Side-chain recognition of a DUF2190 domain by a minibinder

The target is a DUF2190 domain-containing protein from a Vulcanimicrobiota bacterium.

Target sequence: MPPAGTFILVNGAVANPMYVTLDQLQKMRPISITQKVSGHGILTVTGVALPAVINLAQPTVTGGTDTSPSAYACVTGLSSQTAIVAFPEFERSFGGKLVLLAYLINGKPPKTGAATLIVQGDASGGRFIEGVTHILIVQPSPSP

Starting binder sequence: SDEDDLSDEEKLAIRLFMEVQRSAAQLPTDAARRRQLTRVADQAFDLMGDLPKKVRRAIARRLRESLARVDKKLHPVIRKIIRRLEAADQ

In silico complex, binder last:
């Protein structure tokens, strides 16, 4: 059985649900940021933009041009920790913060799993999801 | 019983494998949906490798239990996945 956290299922509101491997992440465009994460100190992380990973699965969410203001990603890690990242958070029209699946933390692999969720600008560690295994793309019904 | 002894990692593998059948695809035909389910299942088998016998049995049991809630036109693909899980016991 392969090591837990070496692959990520991307499914939900996508046309091409898929497993994404650490090898695939390491071949994508790397981004590095440095920020303080409450409970973890100052971290320099390197990873892949969450929207780039989501785009591999071809999201079917709807909205305006290059925006999907009602869509979100539900990101779950190895300990069943879950956080939500709304699509507007990383969309350029709404500020374009960096949301990363980081495979390097302070120059080393994460202590738990292969990829850690890092949300640029978070003052709390509540969205520091270690060992990401599942990204569920959700767009609520059009009723609202 | 076998599931009472599953580690946290084994439970996670079962959960992620079961997500295969719930992977949504907005495709226009039943044939396209069956091909998509087959493709994602094949990837899951390739990535997870030789699953422990107790994990394969747990997945097969859950897939059988889910058939009543799944479109019957997907049943042949799901039964093929179940047979593949069970055949690895040989």
């Amino acid at each position: 059985m392969p090591p837990a956290g070496t692959f990520i299922l991307v499914n939900g509101a996508v046309a091409n649900p898929m497993y994404v491997t650490l090898d695939q992440l390491q071949k994508m465009r790397p981004i590095s940021i440095t920020q303080k994460v409450s409970g973890h100190g100052i971290l320099t992380v390197t990873g892949v933009a969450l929207p780039a990973v989501i785009n591999l699965a071809q999201p079917t969410v709807t909205g305006g041009t290059d925006t999907s203001p009602s869509a979100y990603a539900c990101v779950t890690g190895l300990s069943s920790q879950t956080a939500i990242v709304a699509f507007p958070e990383f969309e350029r029209s709404f500020g374009g913060k960096l949301v990363l699946l980081a495979y390097l933390i302070n120059g080393k692999p994460p202590k738990t799993g292969a990829a850690t969720l890092i949300v640029q600008g978070d003052a709390s560690g509540g969205r520091f999801i270690e060992g990401v295994t599942h990204i569920l793309i959700v767009q609520p019904s059009p009723s609202p | 019983s076998d599931e009472d002894d599953l580690s946290d990692e084994e439970k996670l593998a079962i959960r992620l494998f079961m997500e295969v059948q719930r992977s949504a695809a907005q495709l226009p035909t039943d044939a396209a949906r069956r091909r998509q389910l087959t493709r994602v299942a094949d990837q899951a088998f390739d990535l997870m490798g030789d699953l422990p016998k107790k994990v394969r049995r747990a997945i097969a049991r859950r897939l059988r239990e889910s058939l009543a809630r799944v479109d019957k036109k997907l049943h042949p693909v799901i039964r093929k996945i179940i047979r593949r899980l069970e055949a690895a016991d040989q």

All structures and binding effects described here are computed, not measured, and may be mistaken.

Round 1. The replacement S23N alters a residue in the binder's first helix that rests against target Pro17. It is predicted to impair binding, and no reliable docked arrangement emerges. Asparagine may be too large for the space that serine occupies. The starting design remains the template.

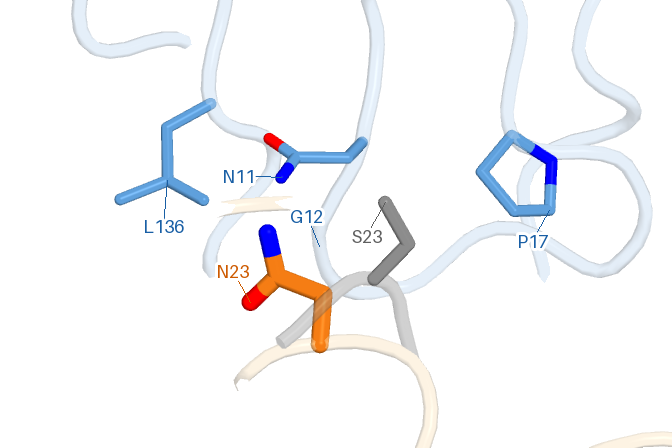
S23N, overlaid on the earlier design's pose near target Asn11, Gly12 and Pro17, with the old side chain gray, the new one orange and target residues blue. Each close-up shows one of several predicted models, with close polar atoms joined by dashes; the description keeps to bonds found in a majority of the models.

Round 2. Leu47, in the binder's second helix, lies against target Tyr19. With L47V, the design comes out far ahead in the prediction and becomes the template. Valine reaches both Phe7 and Tyr19 of the target, while binder Gln43 gains target Met18 and binder Leu12 loses target Thr133. The shorter side chain probably lets the helix settle better against the aromatic rings.

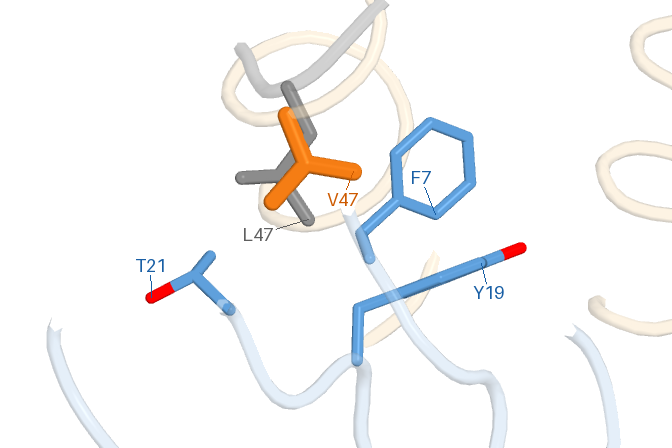
L47V with target Phe7, Tyr19 and Thr21.

Round 3. L16F changes a first-helix leucine that touches target Phe7, Leu9 and His134 and shares a backbone hydrogen bond with target Tyr19. The replacement is predicted to be severely damaging, leaving the binder without a convincing placement. A rigid ring may not fit among neighbors that accommodate leucine.

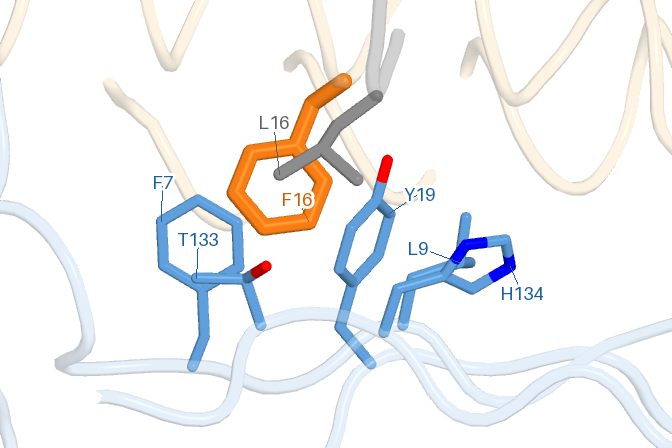
L16F with target Phe7, Leu9, Tyr19, Thr133 and His134.

Round 4. Binder Arg39, on the second helix, forms hydrogen bonds with target Asn16 and the backbone of Pro17. R39N is predicted to destabilize the complex. The asparagine keeps no consistent contact with the target, presumably because it is too short to reach this loop.

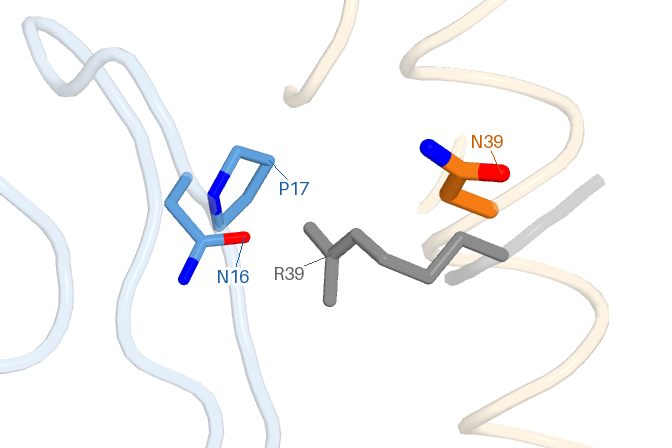
R39N with target Asn16 and Pro17.

Round 5. L16R puts a charge in place of the binder leucine that meets target Phe7, Leu9 and His134. The variant falls far behind in the prediction, with no dependable model of the complex. Arginine is costly to strip of water; together with the phenylalanine result, this suggests that the site needs a nonpolar group of modest size.

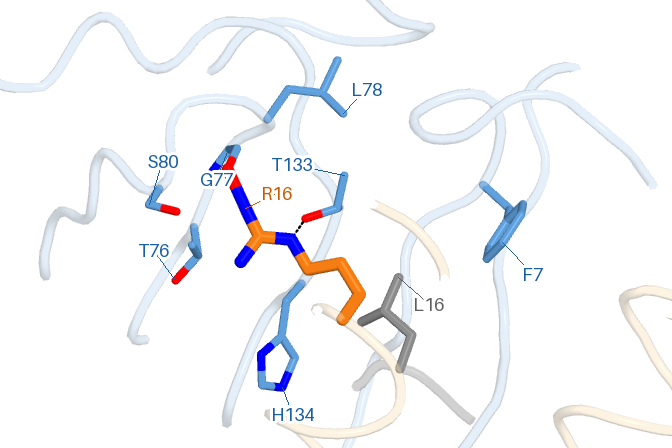
L16R with target Phe7, Leu78, Thr133 and His134.

Round 6. R39Y substitutes an aromatic ring for the binder arginine that bonds to target Asn16 and Pro17. This is predicted to impair binding greatly, and the docking becomes uncertain. Tyrosine can donate a hydrogen bond, but it probably lacks the flexibility to place it as arginine does.

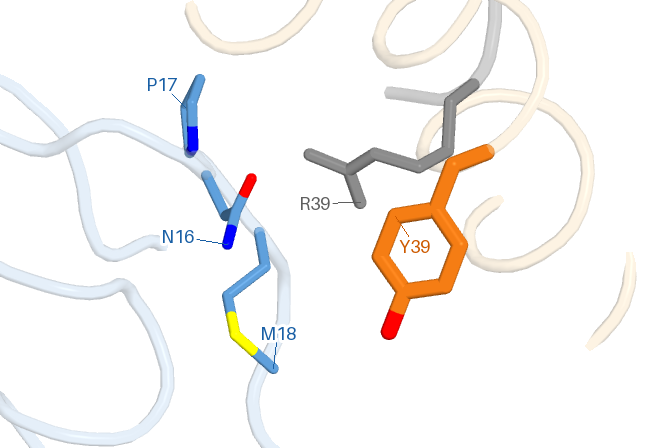
R39Y with target Asn16, Pro17 and Met18.

Round 7. V47I adds one carbon to the binder valine resting on target Phe7 and Tyr19. The prediction puts this variant well behind the template. Isoleucine keeps both contacts and adds target Thr21, and binder Leu12 regains target Thr133. However, hydrogen bonds from binder Glu19 to target Asn11 and from binder Arg39 to target Asn16 disappear. The extra bulk may shift the binder at the expense of distant contacts.

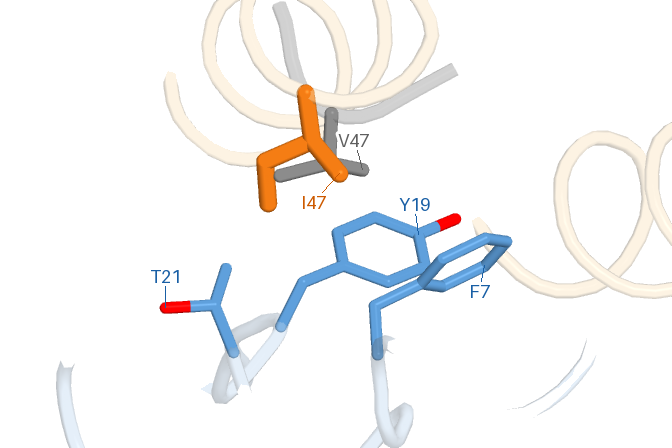
V47I with target Phe7, Tyr19 and Thr21.

Round 8. Ala44, on the binder's second helix, touches target Tyr19, and A44G removes its methyl group. The replacement is predicted to be advantageous and joins L47V in the template. Glycine hardly meets the ring, but the first helix rearranges its contacts: binder Val20 gains target Leu9 and Pro17, and binder Leu12 recovers target Thr133. Binder Leu16 loses its backbone hydrogen bond to target Tyr19, and binder Glu19 loses its packing on target Leu9 and its bond to Asn11. Although glycine usually weakens a helix, the room it leaves may allow a better overall fit.

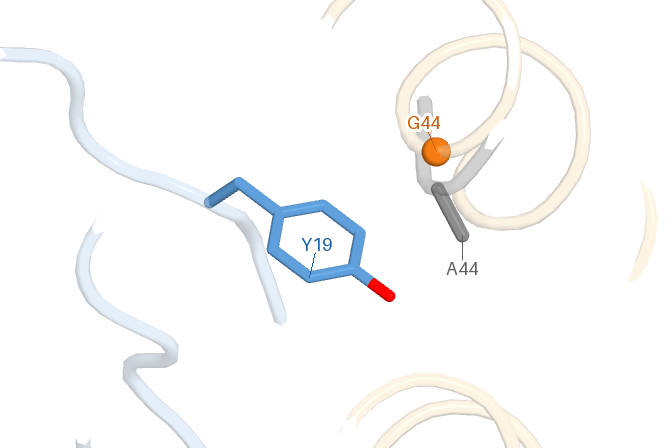
A44G with target Tyr19.

Round 9. Glu9, early in the binder's first helix, contacts Ala4 near the target's N-terminus. E9N is predicted to destabilize the complex markedly, and no trustworthy binding mode is found. Glutamate's length or charge may matter, though its modest contact does not explain so large an effect.

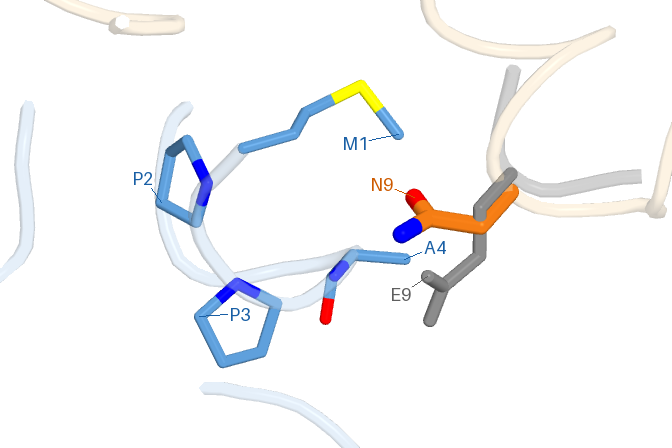
E9N with target Met1, Pro2, Pro3 and Ala4.

Round 10. In the present template, binder Val47 sits against target Phe7 and Thr21. V47F is predicted to be highly damaging, and the binder cannot be placed with confidence. Leucine, isoleucine and phenylalanine all fare worse than valine here, which points to a tight limit on size.

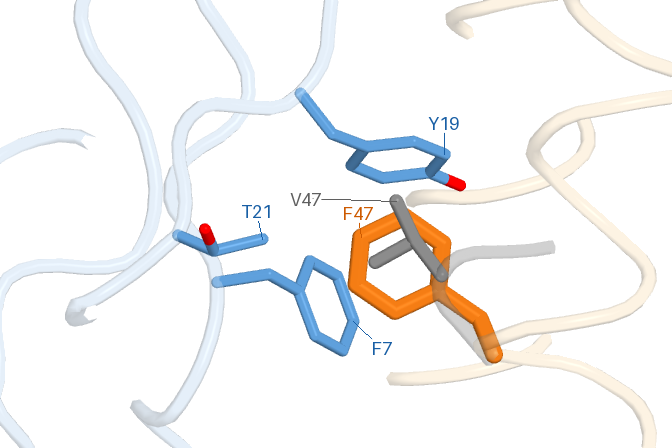
V47F with target Phe7, Tyr19 and Thr21.

Round 11. V40E introduces an acid at a second-helix position that only grazes target Pro17 and Tyr19. The variant comes out far behind in the prediction and yields no reliable complex. Even a lightly contacting position may be too enclosed for a carboxylate, which would face mostly nonpolar surface here.

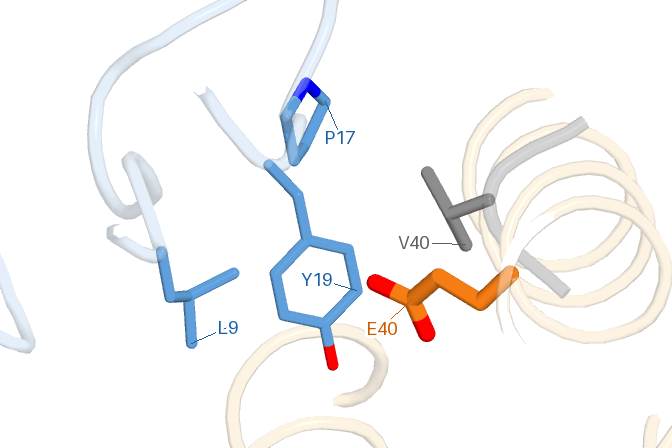
V40E with target Leu9, Pro17 and Tyr19.

Round 12. E9F exchanges the binder glutamate beside target Ala4 for an aromatic residue. It is predicted to impair binding severely. Phenylalanine touches target Met1, Pro3, Ala4 and Phe7, yet the backbone hydrogen bond between binder Asp50 and target Met1 is lost. The ring may displace the target's N-terminus. Since asparagine also fares poorly, the preference seems to be for glutamate's own charge or shape.

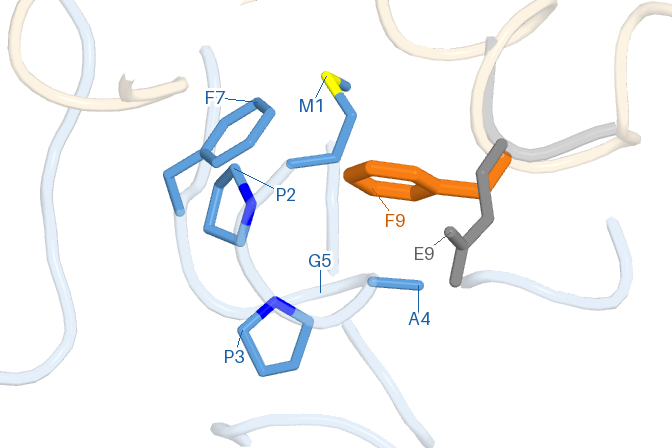
E9F with target Met1, Pro3, Ala4 and Phe7.

Round 13. Binder Glu19, on the first helix, now just brushes target Leu9 and Asn11. The charge reversal E19R is predicted to be tolerated, with essentially no change, and the template stays as it is. Arginine lies against target Leu9 and His134 and forms a hydrogen bond with the histidine. These contacts may only repay the cost of ordering a long side chain.

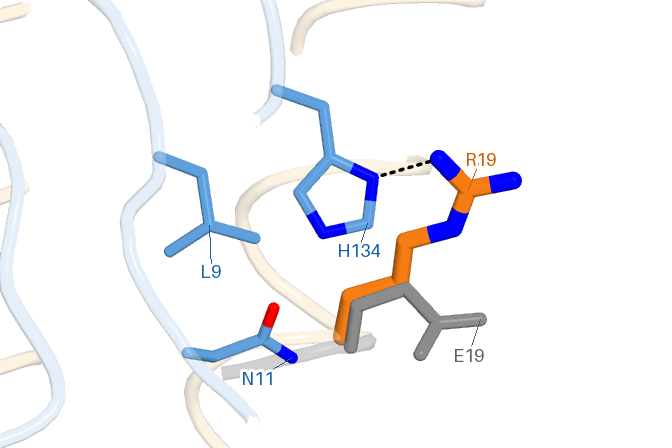
E19R with target Leu9, Asn11 and His134.

Round 14. V20A shortens a first-helix residue of the binder that contacts target Leu9, Pro17 and Tyr19. The replacement is predicted to improve binding greatly and is carried into the template. Alanine keeps only the Leu9 contact, but hydrogen bonds appear elsewhere: a backbone bond between binder Glu19 and target Asn11, and one from binder Ser23 to the backbone of target Gly12. Binder Val40 also settles on target Tyr19. The smaller residue probably lets the helix approach closely enough to make these bonds.

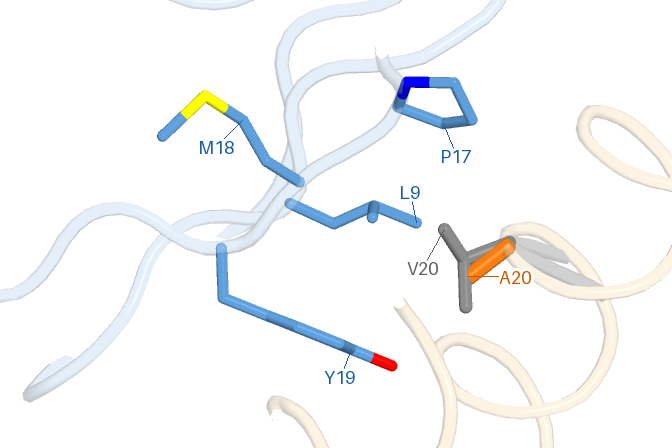
V20A with target Leu9, Pro17, Met18 and Tyr19.

Round 15. A20M places a long, flexible side chain where the binder's alanine touches target Leu9. This is predicted to destabilize the complex. Methionine spreads over target Leu9, Pro17, Met18 and Tyr19, and some contacts form elsewhere, including binder Leu16 with target Phe7. But Leu16 leaves target His134, and both hydrogen bonds gained with alanine vanish. Like valine, methionine seems to hold the helix away.

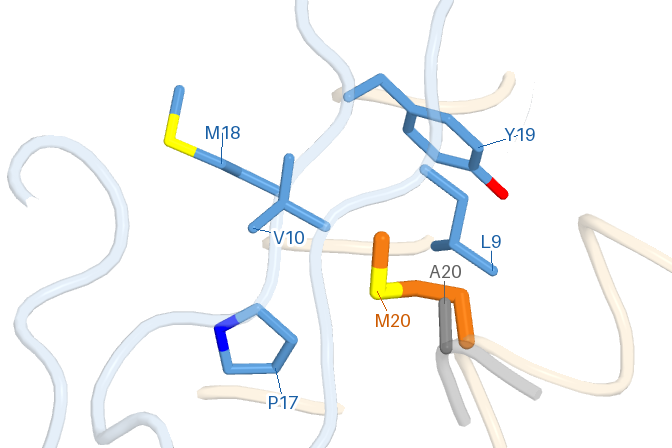
A20M with target Leu9, Pro17, Met18 and Tyr19.

Round 16. Binder Arg39 by now makes only slight contact with target Asn16. With R39E, the design comes out behind in the prediction. Glutamate skims target Ala15 and Pro17, and binder Leu16 gains target Phe7, but the bonds from binder Glu19 and Ser23 to target Asn11 and Gly12 are lost. All three replacements at position 39 suggest that arginine's reach or positive charge helps, although its faint contact here leaves the reason uncertain.

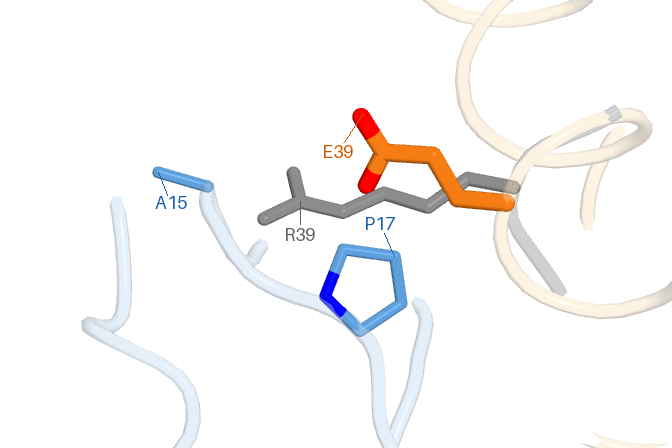
R39E near target Ala15 and Pro17, with the old binder overlaid on the new pose.

Round 17. Leu51, in a binder loop after the second helix, rests on target Met1. L51I is predicted to be about neutral and is not adopted. Isoleucine scarcely reaches the methionine, which binder Val55 now touches. Binder Gln43 loses its packing on target Tyr19, and binder Met48 parts from target Phe7 and Tyr19. The contacts do not explain why these losses cost so little.

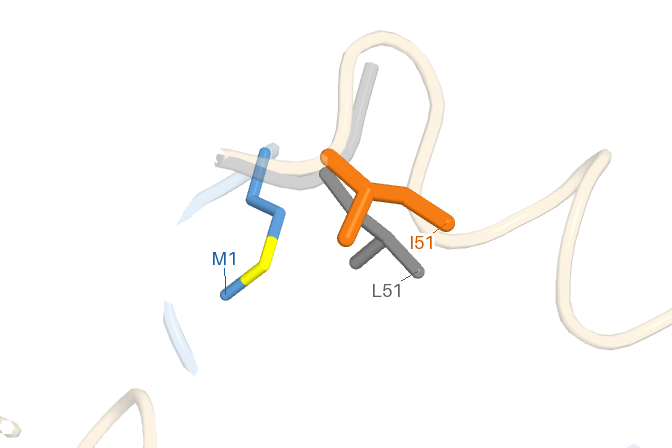
L51I with target Met1.

Round 18. P52S replaces the neighboring binder proline, which also lies against target Met1. Predicted binding is nearly unchanged, and the template is retained. Serine makes no lasting contact with the target, so the proline's contact probably contributes little.

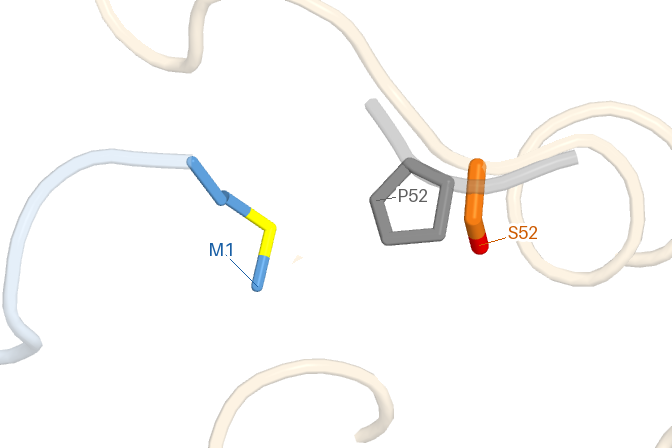
P52S with target Met1.

The best design is the template from round 14, carrying L47V, A44G and V20A. It comes out far ahead of the starting design in the prediction, and its interface is modelled with confidence.

Final binder sequence: SDEDDLSDEEKLAIRLFMEAQRSAAQLPTDAARRRQLTRVADQGFDVMGDLPKKVRRAIARRLRESLARVDKKLHPVIRKIIRRLEAADQ

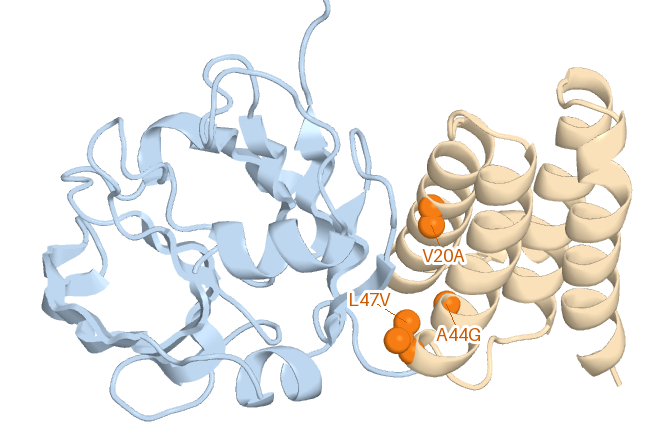
The whole final complex, with the target pale blue, the binder pale orange and the side chains that differ from the start as orange spheres.

The predictions favor a binder that lies close against the target's strand residues Phe7, Leu9 and Tyr19, using small or moderate nonpolar side chains. On the second helix, this means valine at 47 against target Phe7, Tyr19 and Thr21, glycine at 44, and valine rather than glutamate at 40. Binder Gln43 and Met48 also meet target Tyr19, though neither is varied. On the first helix, it means leucine at 16 against target Leu9 and His134, and alanine at 20.

Around this core, the predictions favor keeping binder Ser23, which bonds to target Asn11 and Gly12, and binder Glu9, which bonds to the backbone of target Ala4. Arginine remains preferred at 39, even without a steady contact in the final model. Positions 19, 51 and 52 each accept the one alternative tried. The changes to avoid are added bulk at 16, 20, 23 or 47, charge at 16 or 40, and an aromatic ring at 9 or 39. A side chain that touches more of this target does not necessarily improve predicted binding: every replacement retained makes its residue smaller.